Biochemist: The target is 6-phosphofructokinase from Priestia: MMKLGVLTSGGDAPGMNAAIRAVVKTAVYHNMEVMGIEGGYQGLIEGKLYRLTSTDVDYIADKGGTFLKTSRCPEFMKESGRIKALSILKDYGINHLGVIGGEGSCKGTQNLHQLGVIVIGIP

The starting minibinder is: DLEELEELVDELAKLAKKGKYNSDAVVSLARRLREIAKEFEDGDEKKAAIAIKIDVLIDKYENR

Here is the predicted structure of the unmutated complex.
């Protein structure tokens, strides 16, 4: 069974909650379990993951900010931080990572992809 | 192969964000890419990731 982690990264942007909803609904449609990651990459490194269901995201699209929250994570810019993130993803059995954010946030995920995590960048 | 298909999906998303295509064209092209993705038999994890990208792109532009 495939598991997808989803996080928002970068500054708050309009439409992030709609993107979260789309990712969760689509992943569930494809029979994936979804883990929400609270606080972006910092939350991932800290292990702040929780299960999201399709109904958990039914009414978030019109709300401001990000349902998952975001935080700056200078540690993720270091190889050691990316290794910690990978370890957490492997511990949860997460093989897909949905990253919602601007172009800079999507570019920062190439390293995880090279280490065997399937990264789904959603600008 | 699936890597080339993913590159096409990413390029479509970039062009759509730049306004190179109207919303109907983006959805039509994305649906065509989704049908092509169905023809791949192996790489279930990668196929699922590409399908998610495509479906999110369709959802983003279909309501415009």

Where is the site?

Structural biologist: It spans a target helix from M16 to H30, strands bearing H96, I118 and I120, and nearby loops. All structures and outcomes here are computed, not measured.

Biochemist: The first mutant has A to I at position 49 and K to F at position 60, in binder helix 3. The start has no reliable pose. Is affinity gained or lost?

Structural biologist: Gained, by prediction, making this the reference, our best so far. I49 meets target H96 and I118, and F60 meets G15, I122 and P123, probably providing two hydrophobic anchors.

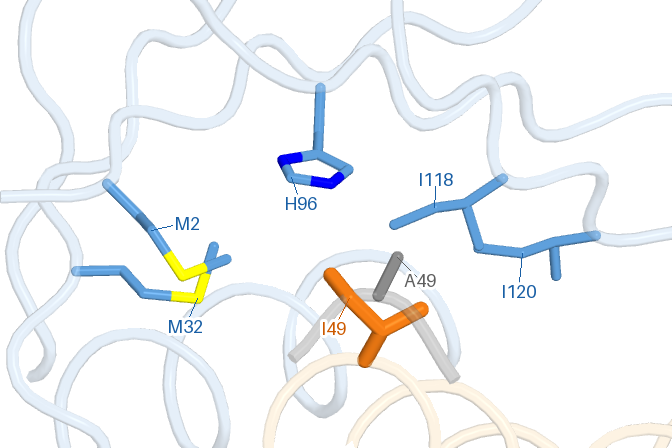
A to I at position 49 near target H96 and I118, with old side chains gray, new ones orange and target residues blue. In every panel, a dashed line is a polar contact in that particular model; the text counts only contacts that most of the models share.

Biochemist: Next, I to V at position 49 and V to R at position 56, which touches target A19, A22 and I120. Binding is unchanged: true or false?

Structural biologist: False; predicted binding is far worse, with no dependable pose. Arginine probably suits that nonpolar patch poorly.

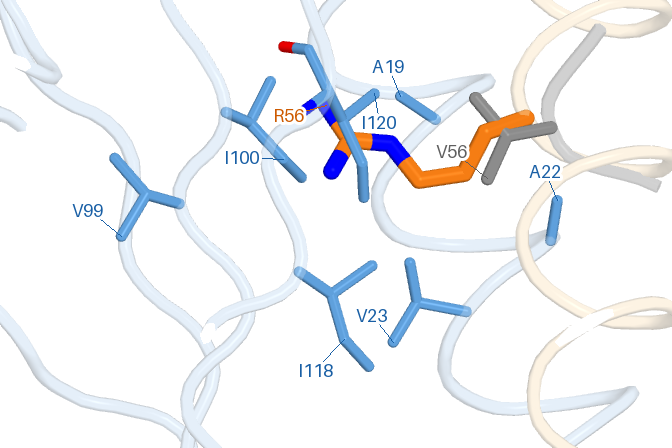
V to R at position 56, overlaid on the earlier pose near target A19, A22 and I120.

Biochemist: Consider D to A at position 59 and N to Q at position 63. D59 touches target A18 and A22 and salt-bridges R21; N63 has no steady partner. Would skipping this miss a better binder?

Structural biologist: Yes, it is predicted to bind better and becomes the reference. A59 keeps A18, while Q63 reaches G15 and A18, perhaps outweighing the lost salt bridge.

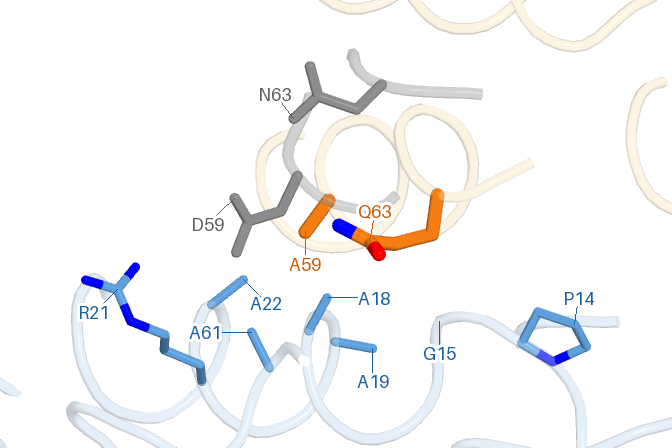
D to A at position 59 and N to Q at position 63, near target G15, A18 and R21.

Biochemist: What about A to L at position 48, which rests on target H30, with Q to W at position 63? Stronger or weaker?

Structural biologist: Weaker, in the model. L48 adds target M2, but W63 loses G15 and only grazes A18, perhaps fitting poorly there.

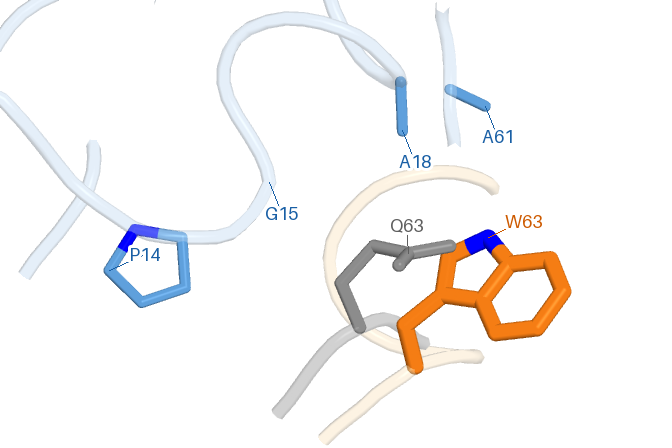
Q to W at position 63, near target G15 and A18.

Biochemist: Now A to I at position 16, without steady contacts, and A to I at position 59, against target A18. True or false: binding loosens?

Structural biologist: True; predicted binding falls sharply, and no reliable pose emerges. Branched I59 may crowd the target helix.

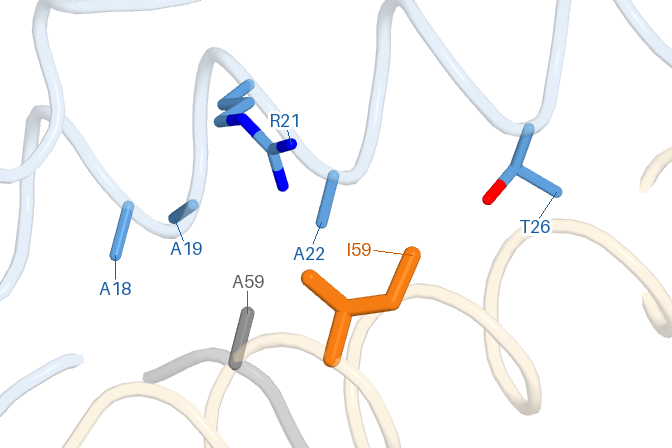
A to I at position 59, near target A18 and A22.

Biochemist: Classify E to D at position 45 with I to E at position 49. E45 touches target M2 and hydrogen-bonds H96; I49 touches H96 and I118.

Structural biologist: Detrimental, as computed. D45 keeps only M2. E49 takes over the H96 bond, but placing charge against I118 and I120 is probably costly.

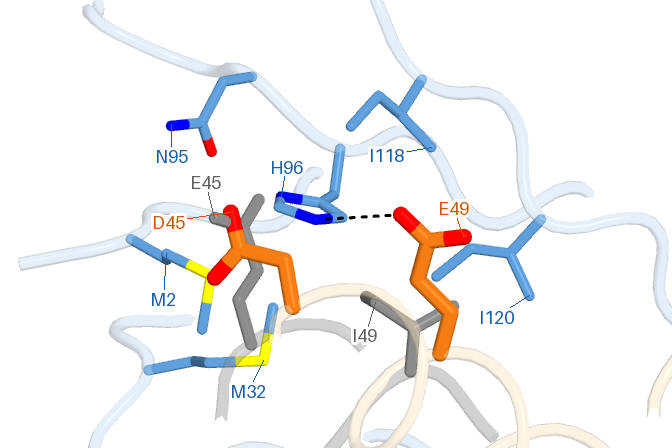
I to E at position 49 and E to D at position 45, near target M2, H96 and I118.

Biochemist: Take K to M at position 17, touching target P123, and I to P at position 52, touching V23, T26, A27 and M32. Gain or loss?

Structural biologist: A large predicted loss, without a trustworthy pose. Proline likely disrupts helix 3 and removes central packing.

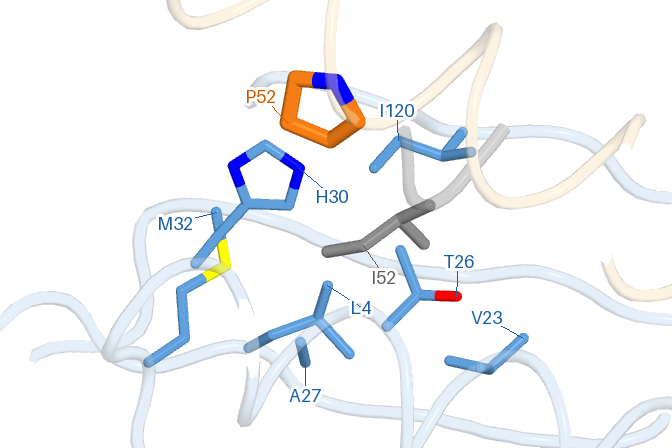
I to P at position 52, near target V23, T26, A27 and M32.

Biochemist: Suppose we make E to N at position 45, beside target M2 and H96, and K to W at position 53, which lacks a steady partner. Is binding about equal?

Structural biologist: No, far worse by prediction, with no convincing pose. Asparagine may fall short of H96, or tryptophan may crowd the strands.

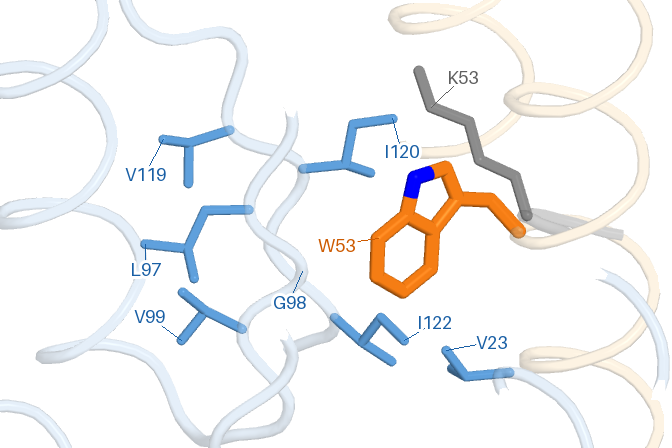
K to W at position 53, near target V119 and I120.

Biochemist: I'm tempted to drop A to E at position 51 with D to N at position 55. A51 grazes target T26 and H30; D55 hydrogen-bonds T26. Should I?

Structural biologist: Keep it; predicted binding improves, giving a new reference. N55 retains the T26 bond, E51 bonds to H30, and binder D42 to Y29. This polar network plausibly explains the gain.

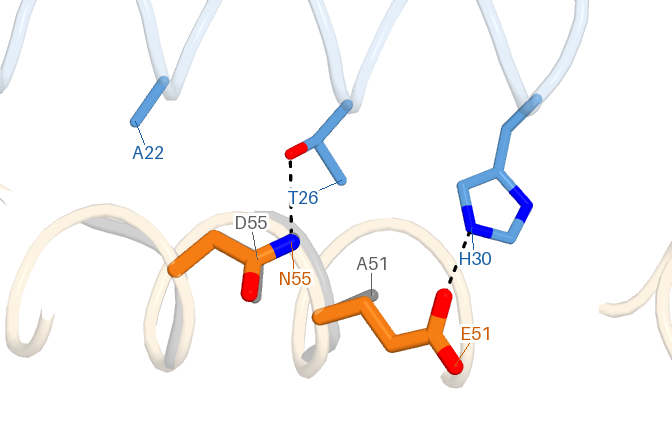
D to N at position 55 and A to E at position 51, near target T26 and H30.

Biochemist: Then F to N at position 60, on target G15 and I122, with R to F at position 64, which brushes A13, P14 and P123. Stronger or weaker?

Structural biologist: Predicted weaker. N60 only skims the surface, F64 finds no steady partner, and binder D42 and Q63 lose contacts. The ring at 60 is probably missed.

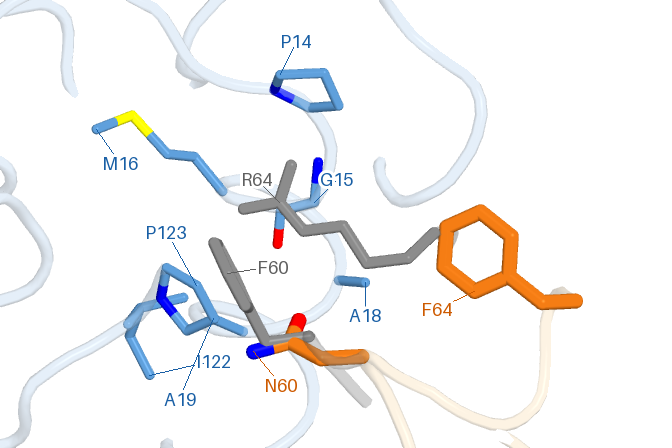
F to N at position 60 and R to F at position 64, near target P14, G15 and I122.

Biochemist: With A to E at position 48, on target H30, and F to M at position 60, on G15 and I122, is binding less tight?

Structural biologist: Much less, the model says. E48 merely brushes M2 and M32, M60 rests on A19, and the Y29 bond disappears. Flexible methionine may replace a flat ring poorly.

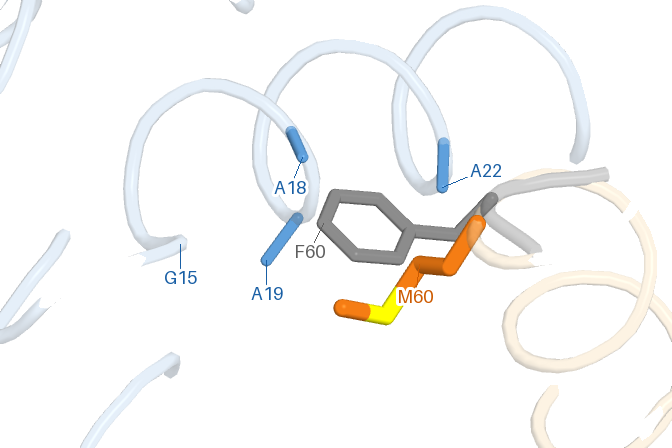
F to M at position 60 near target G15 and A19, with the old binder overlaid on the new pose.

Biochemist: How would you classify A to H at position 48 with A to G at position 59? The alanines touch target H30 and A18, respectively.

Structural biologist: Strongly detrimental, by prediction. H48 bonds to H30 and touches M32, but the Y29 bond goes and G59 hardly reaches A18. Glycine may also destabilize the helix.

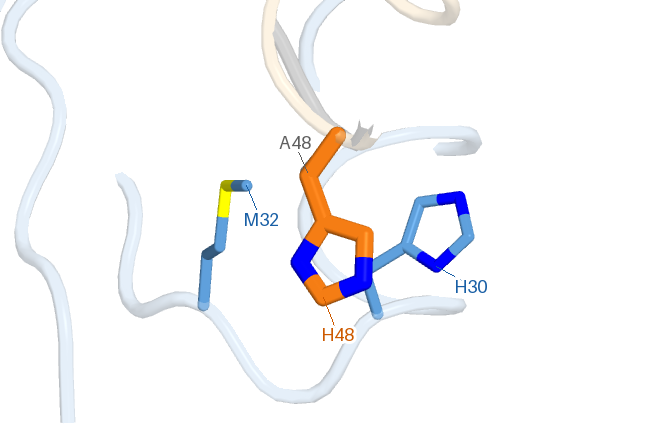
A to H at position 48, near target H30 and M32.

Biochemist: Does affinity rise or fall with A to F at position 48, on target H30, and V to I at position 56, now against V23 and I120?

Structural biologist: Predicted affinity falls steeply. F48 lies against L4, T26, A27, H30 and M32, and I56 against A19, V23 and I122. But the pose shifts and the Y29 bond breaks, suggesting the bulk displaces the binder.

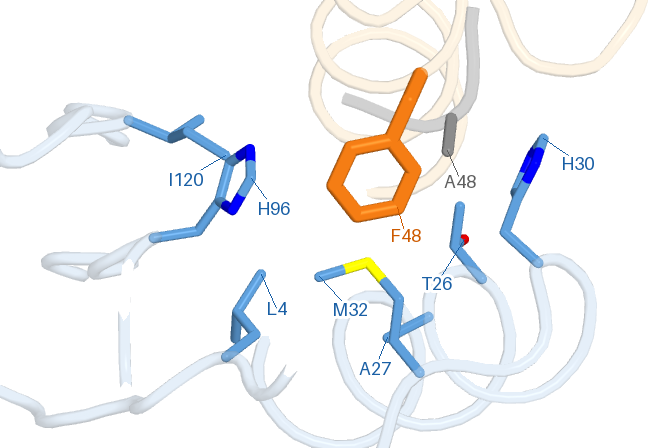
A to F at position 48, near target L4, H30 and M32.

Biochemist: Take K to M at position 53, now touching target I118, and N to S at position 55, bonded to T26. True or false: binding is unchanged?

Structural biologist: False; modelled binding is far worse. S55 keeps its bond, while M53 loses I118 and the Y29 bond disappears. That hardly explains so large a drop.

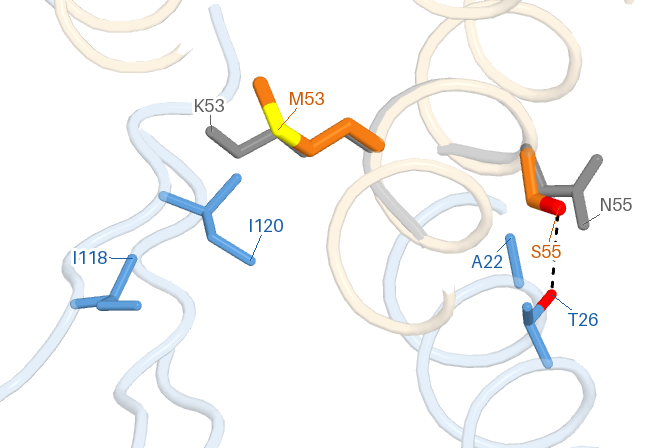
N to S at position 55 and K to M at position 53, near target T26 and I118.

Biochemist: Would I miss a better binder by dropping A to H at position 48, on target H30, with A to R at position 59, on A18?

Structural biologist: No; predicted binding declines steeply, leaving no reliable pose. H48 kept a pose alongside G59, so arginine's bulk or charge is suspect.

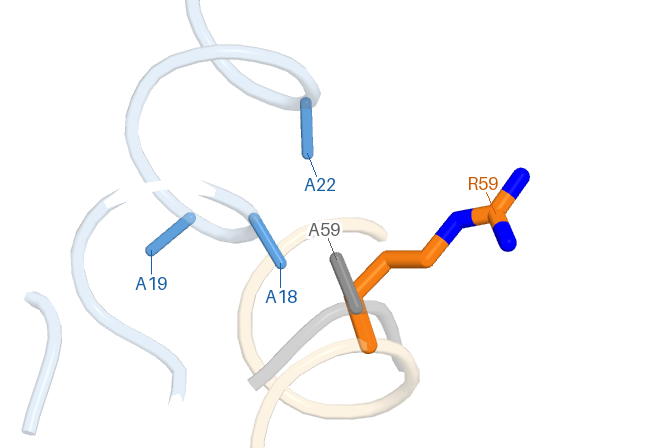
A to R at position 59, near target A18, A19 and A22.

Biochemist: And V to A at position 56, on target V23 and I120, with R to Q at position 64, which grazes A13, P14 and P123? Stronger or weaker?

Structural biologist: Predicted stronger, so it becomes the reference. A56 keeps I120, Q64 hydrogen-bonds the P14 backbone, and F60 gains M16, though I49 loses I118. Alanine may let the helix settle closer.

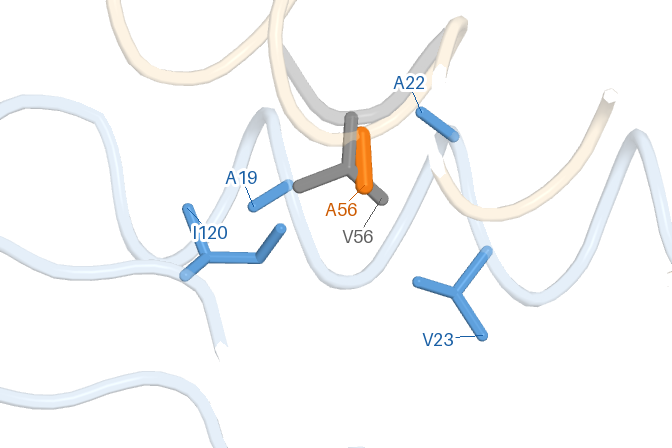
V to A at position 56, near target V23 and I120.

Biochemist: Which design is best overall?

Structural biologist: That one, with a confident modelled interface and far better predicted binding than the start: DLEELEELVDELAKLAKKGKYNSDAVVSLARRLREIAKEFEDGDEKKAIIEIKINALIAFYEQQ

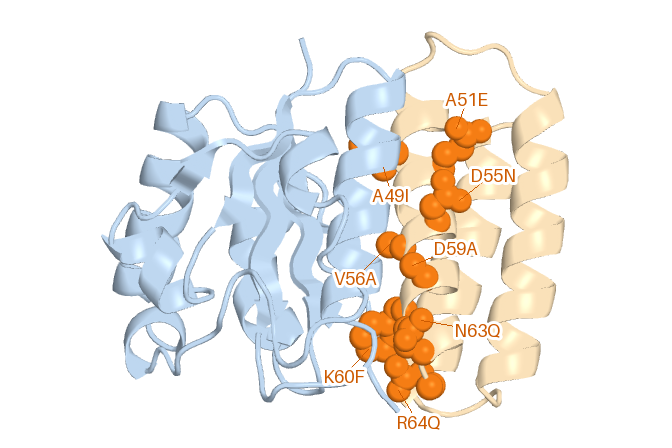
The final complex, with the target pale blue, the binder pale orange and side chains changed from the start as orange spheres.

Biochemist: So what does this target want?

Structural biologist: The predictions favor an intact helix with hydrophobic anchors: I49 on target M2 and H96, I52 among V23, T26, A27 and M32, and F60 around G15, M16, A19 and I100. Between them, they favor alanines at 48, 56 and 59.

Polar binder residues line the edge: D42, E51, N55 and Q64 hydrogen-bond target Y29, H30, T26 and the P14 backbone, while E45, K53 and Q63 add packing.

The predictions disfavor bulk at the alanine positions, charge at 49 or 56, losing the ring at 60, and proline or glycine within the helix. Since mutations came in pairs, each preference remains an inference.